# Nanobody mutations at the CutA1 interface

The target is CutA1, a bacterial divalent ion tolerance protein.

Target sequence: MVVLTTTDSEDVAAELASGLVAAGLAACVQIGGPVRSLYRWEGEVKDEREWQLWIKTTYERLPEVNRHIEREHPYEVPEVLALPVLAGSEAYLDWVSEQTAR

Starting nanobody (VHH) sequence: EVQLAESGGGLVEPGGSLRLSCAASGRTIKWIDMGWGRQAPGKQRELVATITEDGSTNYVDSVKGRFTISRDNAKNTVYLQMNSLKPEDTAVYYCNANILINRPESYNSWGQGTQVTVSS

A model of the two together, with the target as the first chain:
Amino acid sequence: MVVLTTTDSEDVAAELASGLVAAGLAACVQIGGPVRSLYRWEGEVKDEREWQLWIKTTYERLPEVNRHIEREHPYEVPEVLALPVLAGSEAYLDWVSEQTAR
Amino acid sequence: EVQLAESGGGLVEPGGSLRLSCAASGRTIKWIDMGWGRQAPGKQRELVATITEDGSTNYVDSVKGRFTISRDNAKNTVYLQMNSLKPEDTAVYYCNANILINRPESYNSWGQGTQVTVSS
């Protein structure tokens, strides 16, 4: 699985990423950005900088990943999207499973 | 959601000191601006001390030099050291957290309060 979340601070992204890897909840977290986030709020288009986290994990660890983000993220209702991996190299997917095994 | 639990209130003589604690749970306060408000009998609640996530502090004039707000993010706790207490400091003291819902939206969360009474 890939879990996507975003923050408005590179330091927050680094802390979240470190925490997930150190807890064995993710095999790898890639931090992307800055990106521009455009969205409508109260009739205006906002244009903000954010940093993306690409969290490489498993379905089995997803509840714990979600709880970790809920506790550690600056926002009460952060963007958190879980994407299934349709296909990948067997060796890489095995590595992800090994790094997130209990 | 964040839950805020105040403690450390009580009865103290004028000139005395108290240290209030606010234990937060449910989420880290590391990225959250925190504060202390108070509500005296018959008055509106007023914010008296604030501390930003990076540690910058602000105080209302009536408590400057007497009160010190601090935070310990490892313990998920905020403190208010109150020195040289006066009868006009008598109030229920509330812990405050400015919670970001998402990027454009926030609200203030308050604890249940702890009573501070300053009388001879």

The site on CutA1 is rich in acidic and aromatic residues. It spans helices (including V12, E15, R71 and E72), strands (Y39, W41, K46 and E48 to E50) and loops (D8 and H73 to V77). The nanobody meets the helical part with CDR1 and the strands with CDR3, and both reach the H73 to V77 loop.

Numbering is sequential along each chain and follows no antibody scheme. Below, residues belong to the nanobody unless marked as the target's. Each step mutates the baseline, the best design so far, and is compared with it. All structures and binding effects here are computed, not measured.

## 1. R27H

With R27H in CDR1, predicted affinity falls. R27 lies against target R71 and hydrogen-bonds to the backbone of target H73 and P74. Histidine may be too short to reach these groups, although the variant cannot be placed reliably. Arginine stays.

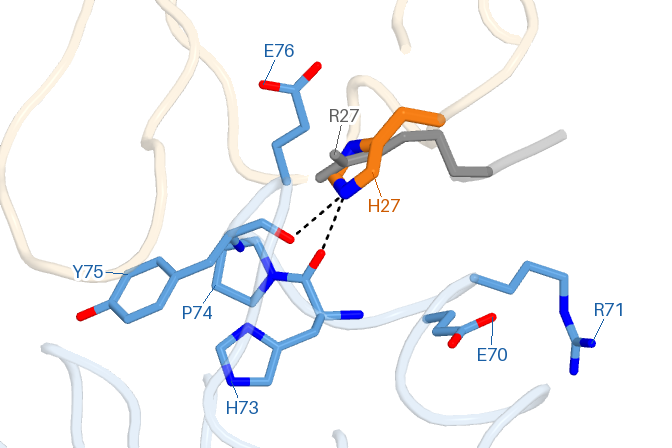
R27H near target R71, H73 and P74, with the old side chain in gray, the new one in orange and target residues in blue. These views use one predicted model apiece and draw its polar contacts as dashes; only those that persist from model to model count as bonds in the text.

## 2. G26A and P104A

G26A and P104A together improve the modelled interface and give a new baseline. Position 26 in CDR1 only grazes target R71, before and after. In CDR3, proline rests on target Y39 and W41, whereas alanine retains only the latter. The contacts do not explain the gain, and this step cannot assign it to either mutation.

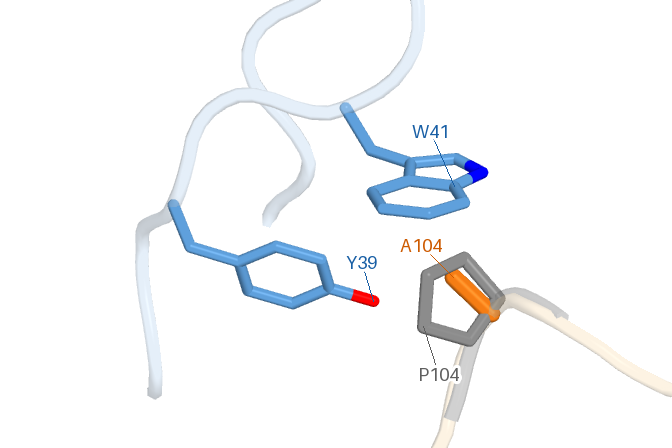
P104A beside target Y39 and W41.

## 3. W31N and Y107R

The variant carrying W31N and Y107R is predicted to bind far worse and is discarded. W31 in CDR1 covers target V12, E15 and P74 and hydrogen-bonds to the target E72 backbone. Y107 in CDR3 packs against target E76 and hydrogen-bonds to it. No dependable pose emerges, and the loss of either aromatic side chain could be responsible.

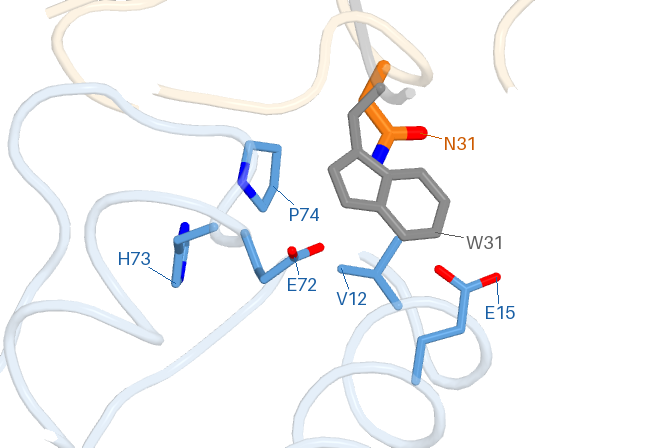
W31N among target V12, E15, E72 and P74.

## 4. N102G and R103G

Combining N102G and R103G in CDR3 makes predicted affinity fall steeply, so neither is kept. N102 merely brushes target Y75 and V77, but R103 forms a salt bridge with target E50 and leans on target Y75. The variant's placement is uncertain. Adjacent glycines remove these side chains and may also loosen the loop.

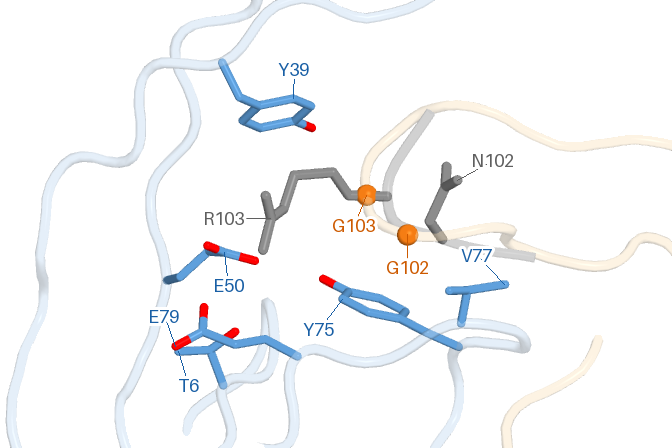
N102G and R103G near target Y39, E50, Y75 and V77.

## 5. K30D

K30D in CDR1 comes out far behind in the prediction and is rejected. The lysine forms a salt bridge with target E15. Aspartate reverses its charge, probably turning attraction into repulsion, though there is no trustworthy pose to confirm this.

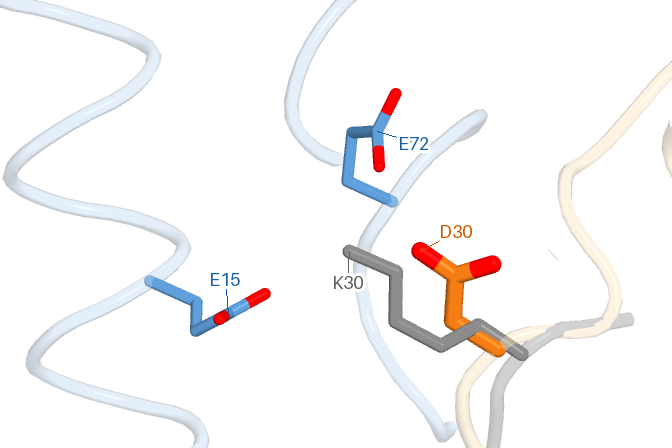
K30D with target E15 and E72.

## 6. I99H

The modelled interface deteriorates sharply with I99H in CDR3. Isoleucine packs against target E76, while histidine hardly reaches it. A branched aliphatic side chain appears to fit here better than a flat, polar ring, and I99 remains.

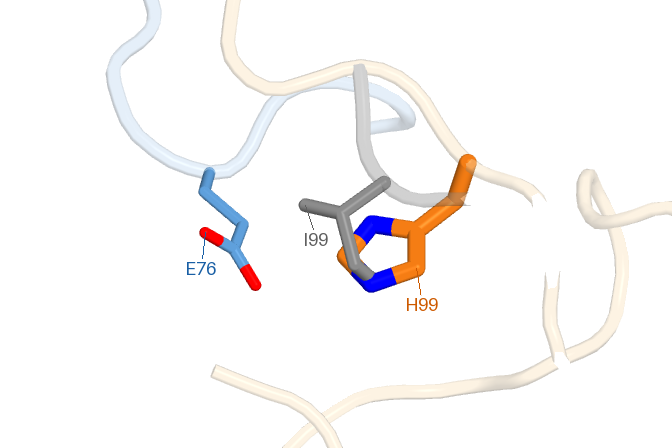
I99H next to target E76.

## 7. A26G and Y107P

A26G with Y107P is predicted to bind much worse, leaving the baseline unchanged. A26 has only marginal contact with target R71, whereas Y107 offers target E76 both packing and a hydrogen bond. Proline lacks tyrosine's hydroxyl and constrains the backbone, a plausible cost. However, the variant has no reliable pose, and the glycine may contribute too.

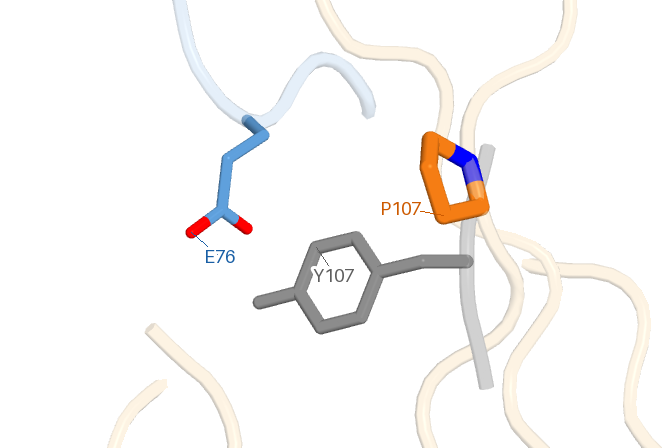
Y107P beside target E76.

## 8. T28N and K30R

Predicted affinity rises with T28N and K30R, and both CDR1 mutations enter the baseline. N28 preserves the backbone-to-backbone hydrogen bond with target R71 and the packing against target E72. It adds packing against the former and a hydrogen bond to the latter. R30 maintains the salt bridge to target E15, while W31 loses its hydrogen bond to the target E72 backbone. Asparagine's added contacts may explain the gain, but its effect is not separated from arginine's.

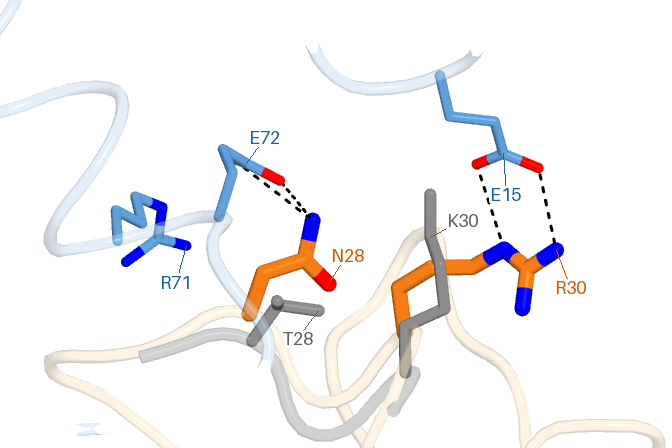
T28N and K30R with target E15, R71 and E72.

## 9. I101D

I101D in CDR3 causes a large fall in predicted affinity and is dropped. The backbone hydrogen bonds to target E76 and V77 survive, but packing against that valine disappears and the new carboxylate sits close to the glutamate. R103 gains a salt bridge with target E79 and stops packing against target E48. Repulsion and lost hydrophobic contact probably outweigh the new bridge.

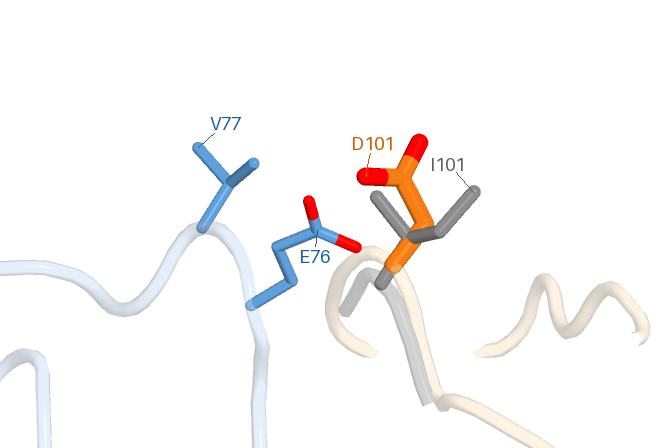
I101D alongside target E76 and V77.

## 10. A104P

A104P, which restores the starting residue, comes out far behind in the prediction, so alanine stays. A104 rests on target W41, and the proline variant cannot be positioned with confidence. Proline may restrict CDR3 unfavorably, which suggests that its removal helps in step 2. The starting design does adopt a pose with P104, so the size of the penalty may depend on the other mutations.

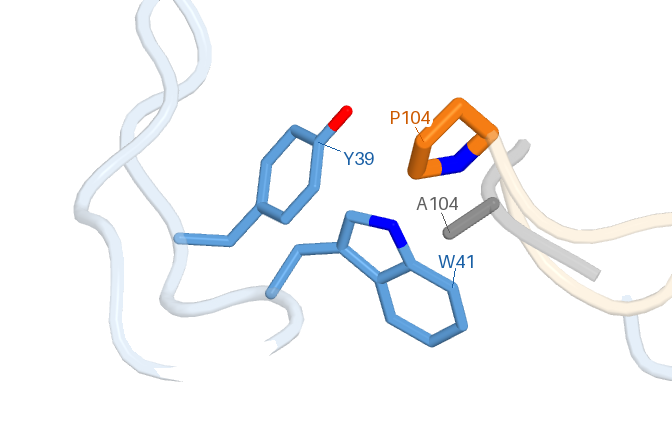
A104P near target Y39 and W41.

## 11. R30Y and L100K

With R30Y and L100K, the modelled interface deteriorates greatly, and the pair is set aside. Y30 gives up the salt bridge to target E15 and finds no lasting contact. In CDR3, K100 keeps leucine's packing against target Y75 and its backbone hydrogen bond with target E76. R103 no longer packs against target E48. Losing the positive charge at position 30 is a likely cause, consistent with step 5, though lysine may share the blame.

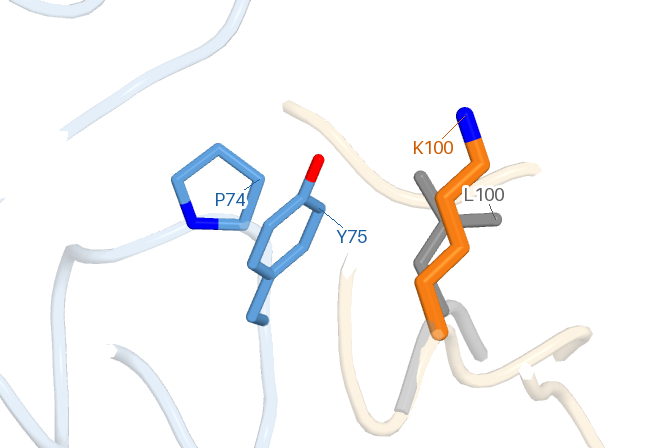
L100K beside target P74 and Y75.

## 12. A26T and N28I

The combination of A26T and N28I is predicted to bind far worse and is not retained. A26 scarcely meets target R71, while N28 packs against and hydrogen-bonds to target R71 and E72. Isoleucine's side chain cannot form hydrogen bonds, which may matter, but the variant's pose is unresolved and neither mutation is tested alone.

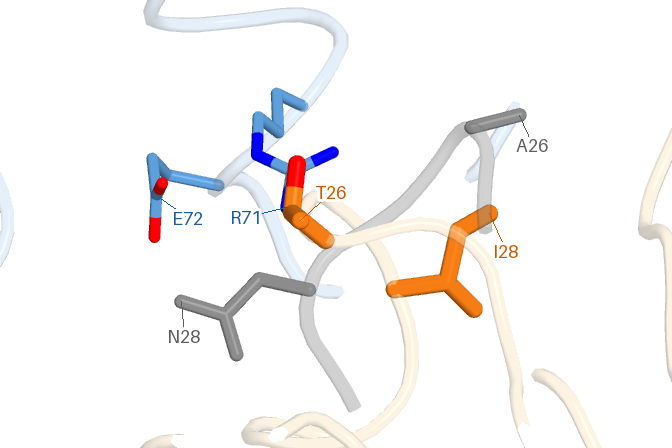
A26T and N28I, laid onto the baseline pose, with target R71 and E72.

## 13. A26E and I99R

Predicted affinity falls sharply with A26E and I99R, and the baseline holds. Position 26 still only skims target R71. R99 exchanges packing against target E76 for a salt bridge. R27 also gains a bridge to that glutamate and hydrogen bonds to the backbone of target E70 and E76, while losing its bond to target P74. Y107 loses its hydrogen bond to target E76. The added charge pairs seem not to compensate for the disturbed network.

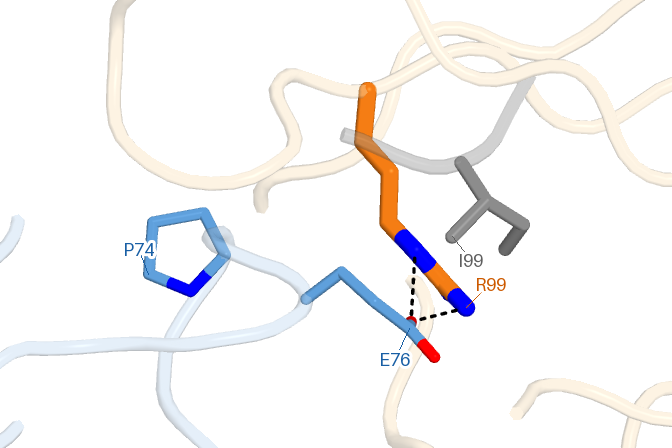
I99R near target P74 and E76.

## 14. N28Y and N102L

N28Y paired with N102L comes out far behind in the prediction, and both asparagines stay. N28 fits against target R71 and E72, whereas N102 lies at the fringe of target Y75 and V77. Tyrosine may be too bulky at position 28, but without a credible pose the cause remains open.

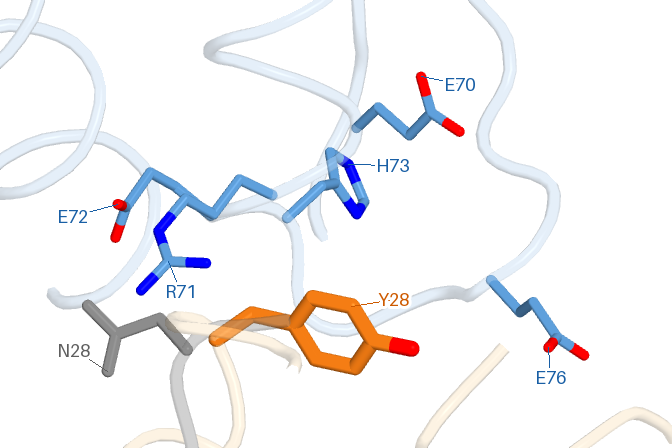
N28Y, laid onto the baseline pose, near target E70, R71 and E72.

## 15. A104H

A104H is predicted to bind better and becomes the baseline. Alanine contacts only target W41. Histidine keeps that contact, extends the packing to target Y39 and K46, and hydrogen-bonds to the tyrosine. Its polar ring appears well matched to this aromatic patch on the strands, adding surface without proline's backbone constraint.

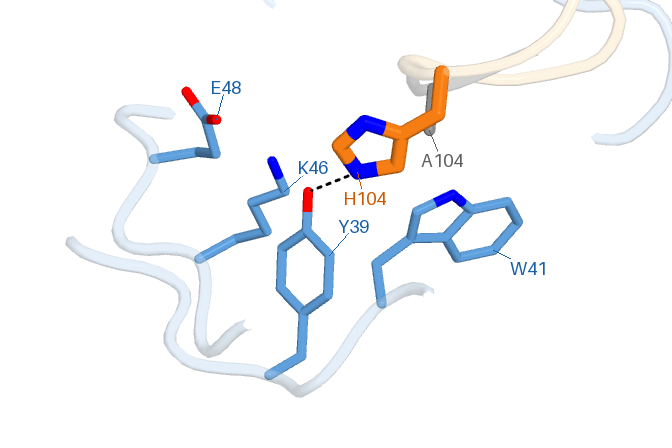
A104H among target Y39, W41, K46 and E48.

## 16. A26I and Y107N

The modelled interface deteriorates with A26I and Y107N, so neither is carried forward. I26, like alanine, only brushes target R71. N107 loses tyrosine's packing and hydrogen bond with target E76 and makes no stable contact instead. Asparagine is probably too short, although an effect of I26 is not excluded.

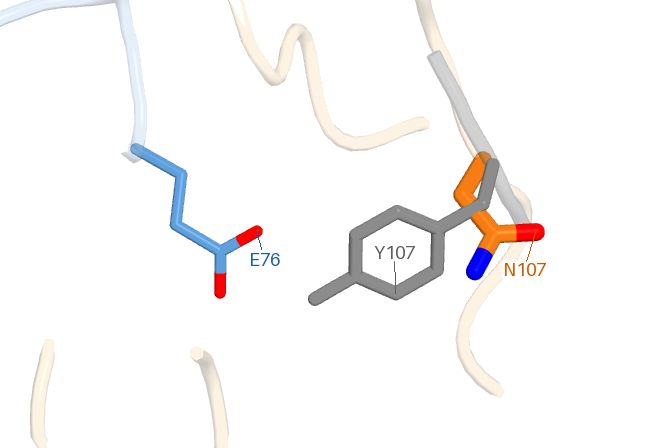
Y107N next to target E76.

## 17. E105Q

E105Q in CDR3 leaves predicted affinity essentially unchanged, and the baseline keeps glutamate. The two similarly shaped side chains both lie against target W41, suggesting that charge matters little to this contact.

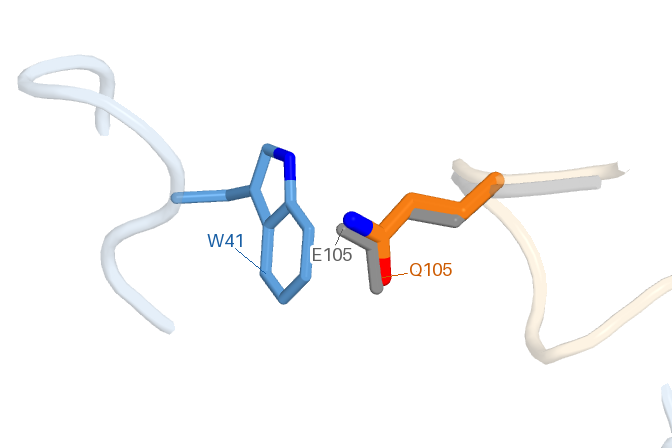
E105Q beside target W41.

## 18. L100R and Y107V

L100R and Y107V together come out behind in the prediction and are discarded. R100 retains the packing against target Y75 and the backbone bond with target E76, and adds a salt bridge to target D8. Target E76 also gains a salt bridge from R27 and packing from I101. V107, however, has no persistent target contact, and the loss of tyrosine's interactions may outweigh these additions.

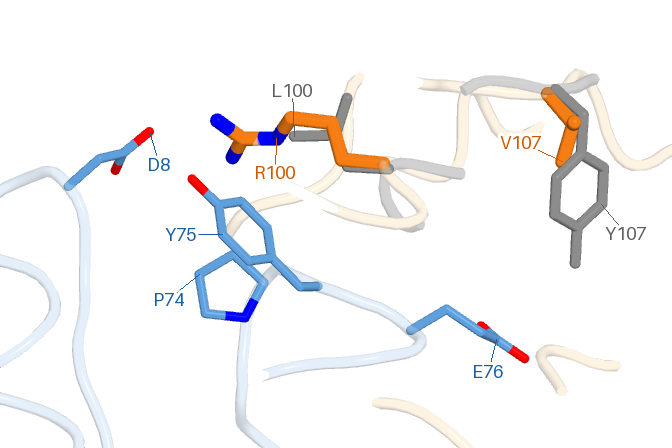
L100R and Y107V with target D8, Y75 and E76.

## 19. A26W and W31L

With A26W and W31L, the nanobody is predicted to bind worse, and the baseline stands. Even tryptophan at position 26 hardly engages target R71. L31 still meets the hydrophobic target residues V12 and P74, but no longer target E15. Its smaller surface could account for the decline, though the mutations are not separated.

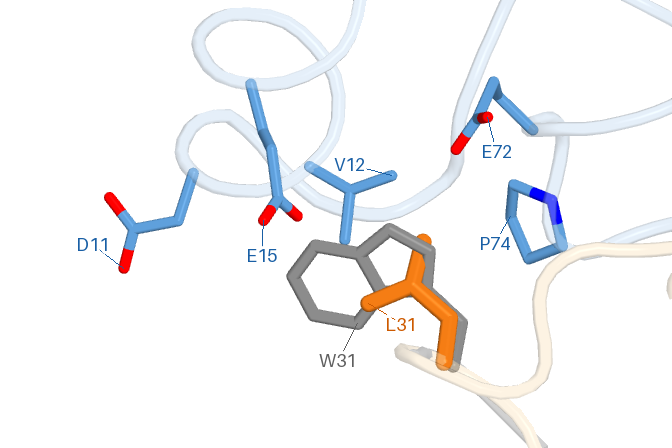
W31L near target V12, E15 and P74.

## The resulting design

The best design is the baseline from step 15, which differs from the start by G26A, T28N, K30R and P104H. It is predicted to bind far better than the starting nanobody, and its interface is modelled with confidence.

Final sequence: EVQLAESGGGLVEPGGSLRLSCAASARNIRWIDMGWGRQAPGKQRELVATITEDGSTNYVDSVKGRFTISRDNAKNTVYLQMNSLKPEDTAVYYCNANILINRHESYNSWGQGTQVTVSS

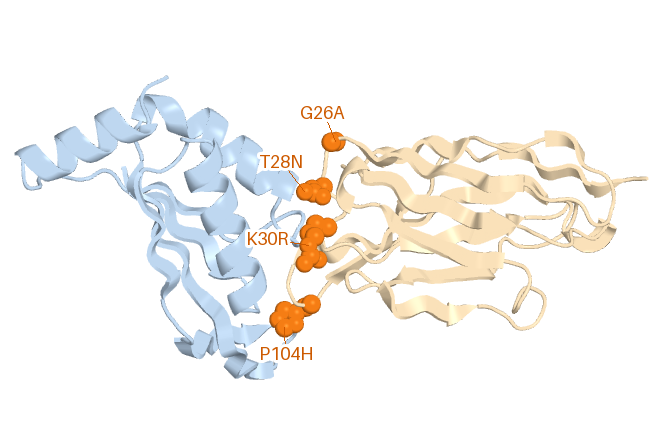
The final complex, with CutA1 in pale blue, the nanobody in pale orange and side chains that differ from the start as orange spheres.

## What the predictions favor against CutA1

In CDR1, the predictions favor a positive side chain at position 30, opposite target E15, and a small polar one at 28, beside target R71 and E72. They prefer arginine at 27 to reach the target backbone and, on the evidence of paired mutations, tryptophan at 31 to cover target V12, E15 and P74.

In CDR3, the backbone of positions 100 and 101 pairs with the target loop at E76 and V77, supported by aliphatic side chains at 99 and 101. R103 complements the acidic target residues E48 and E50, and Y107 holds target E76, although both are mutated only in pairs. Histidine is the best residue tried at 104, against target Y39 and W41. Position 105 accepts glutamate or glutamine, and position 26 makes little direct contact.

The predictions disfavor negative charge at 30 or 101, histidine at 27 or 99, proline at 104, paired glycines at 102 and 103, and every variant lacking W31 or Y107. Despite the site's acidity, they favor preserving existing packing and hydrogen bonds over trading them for extra salt bridges.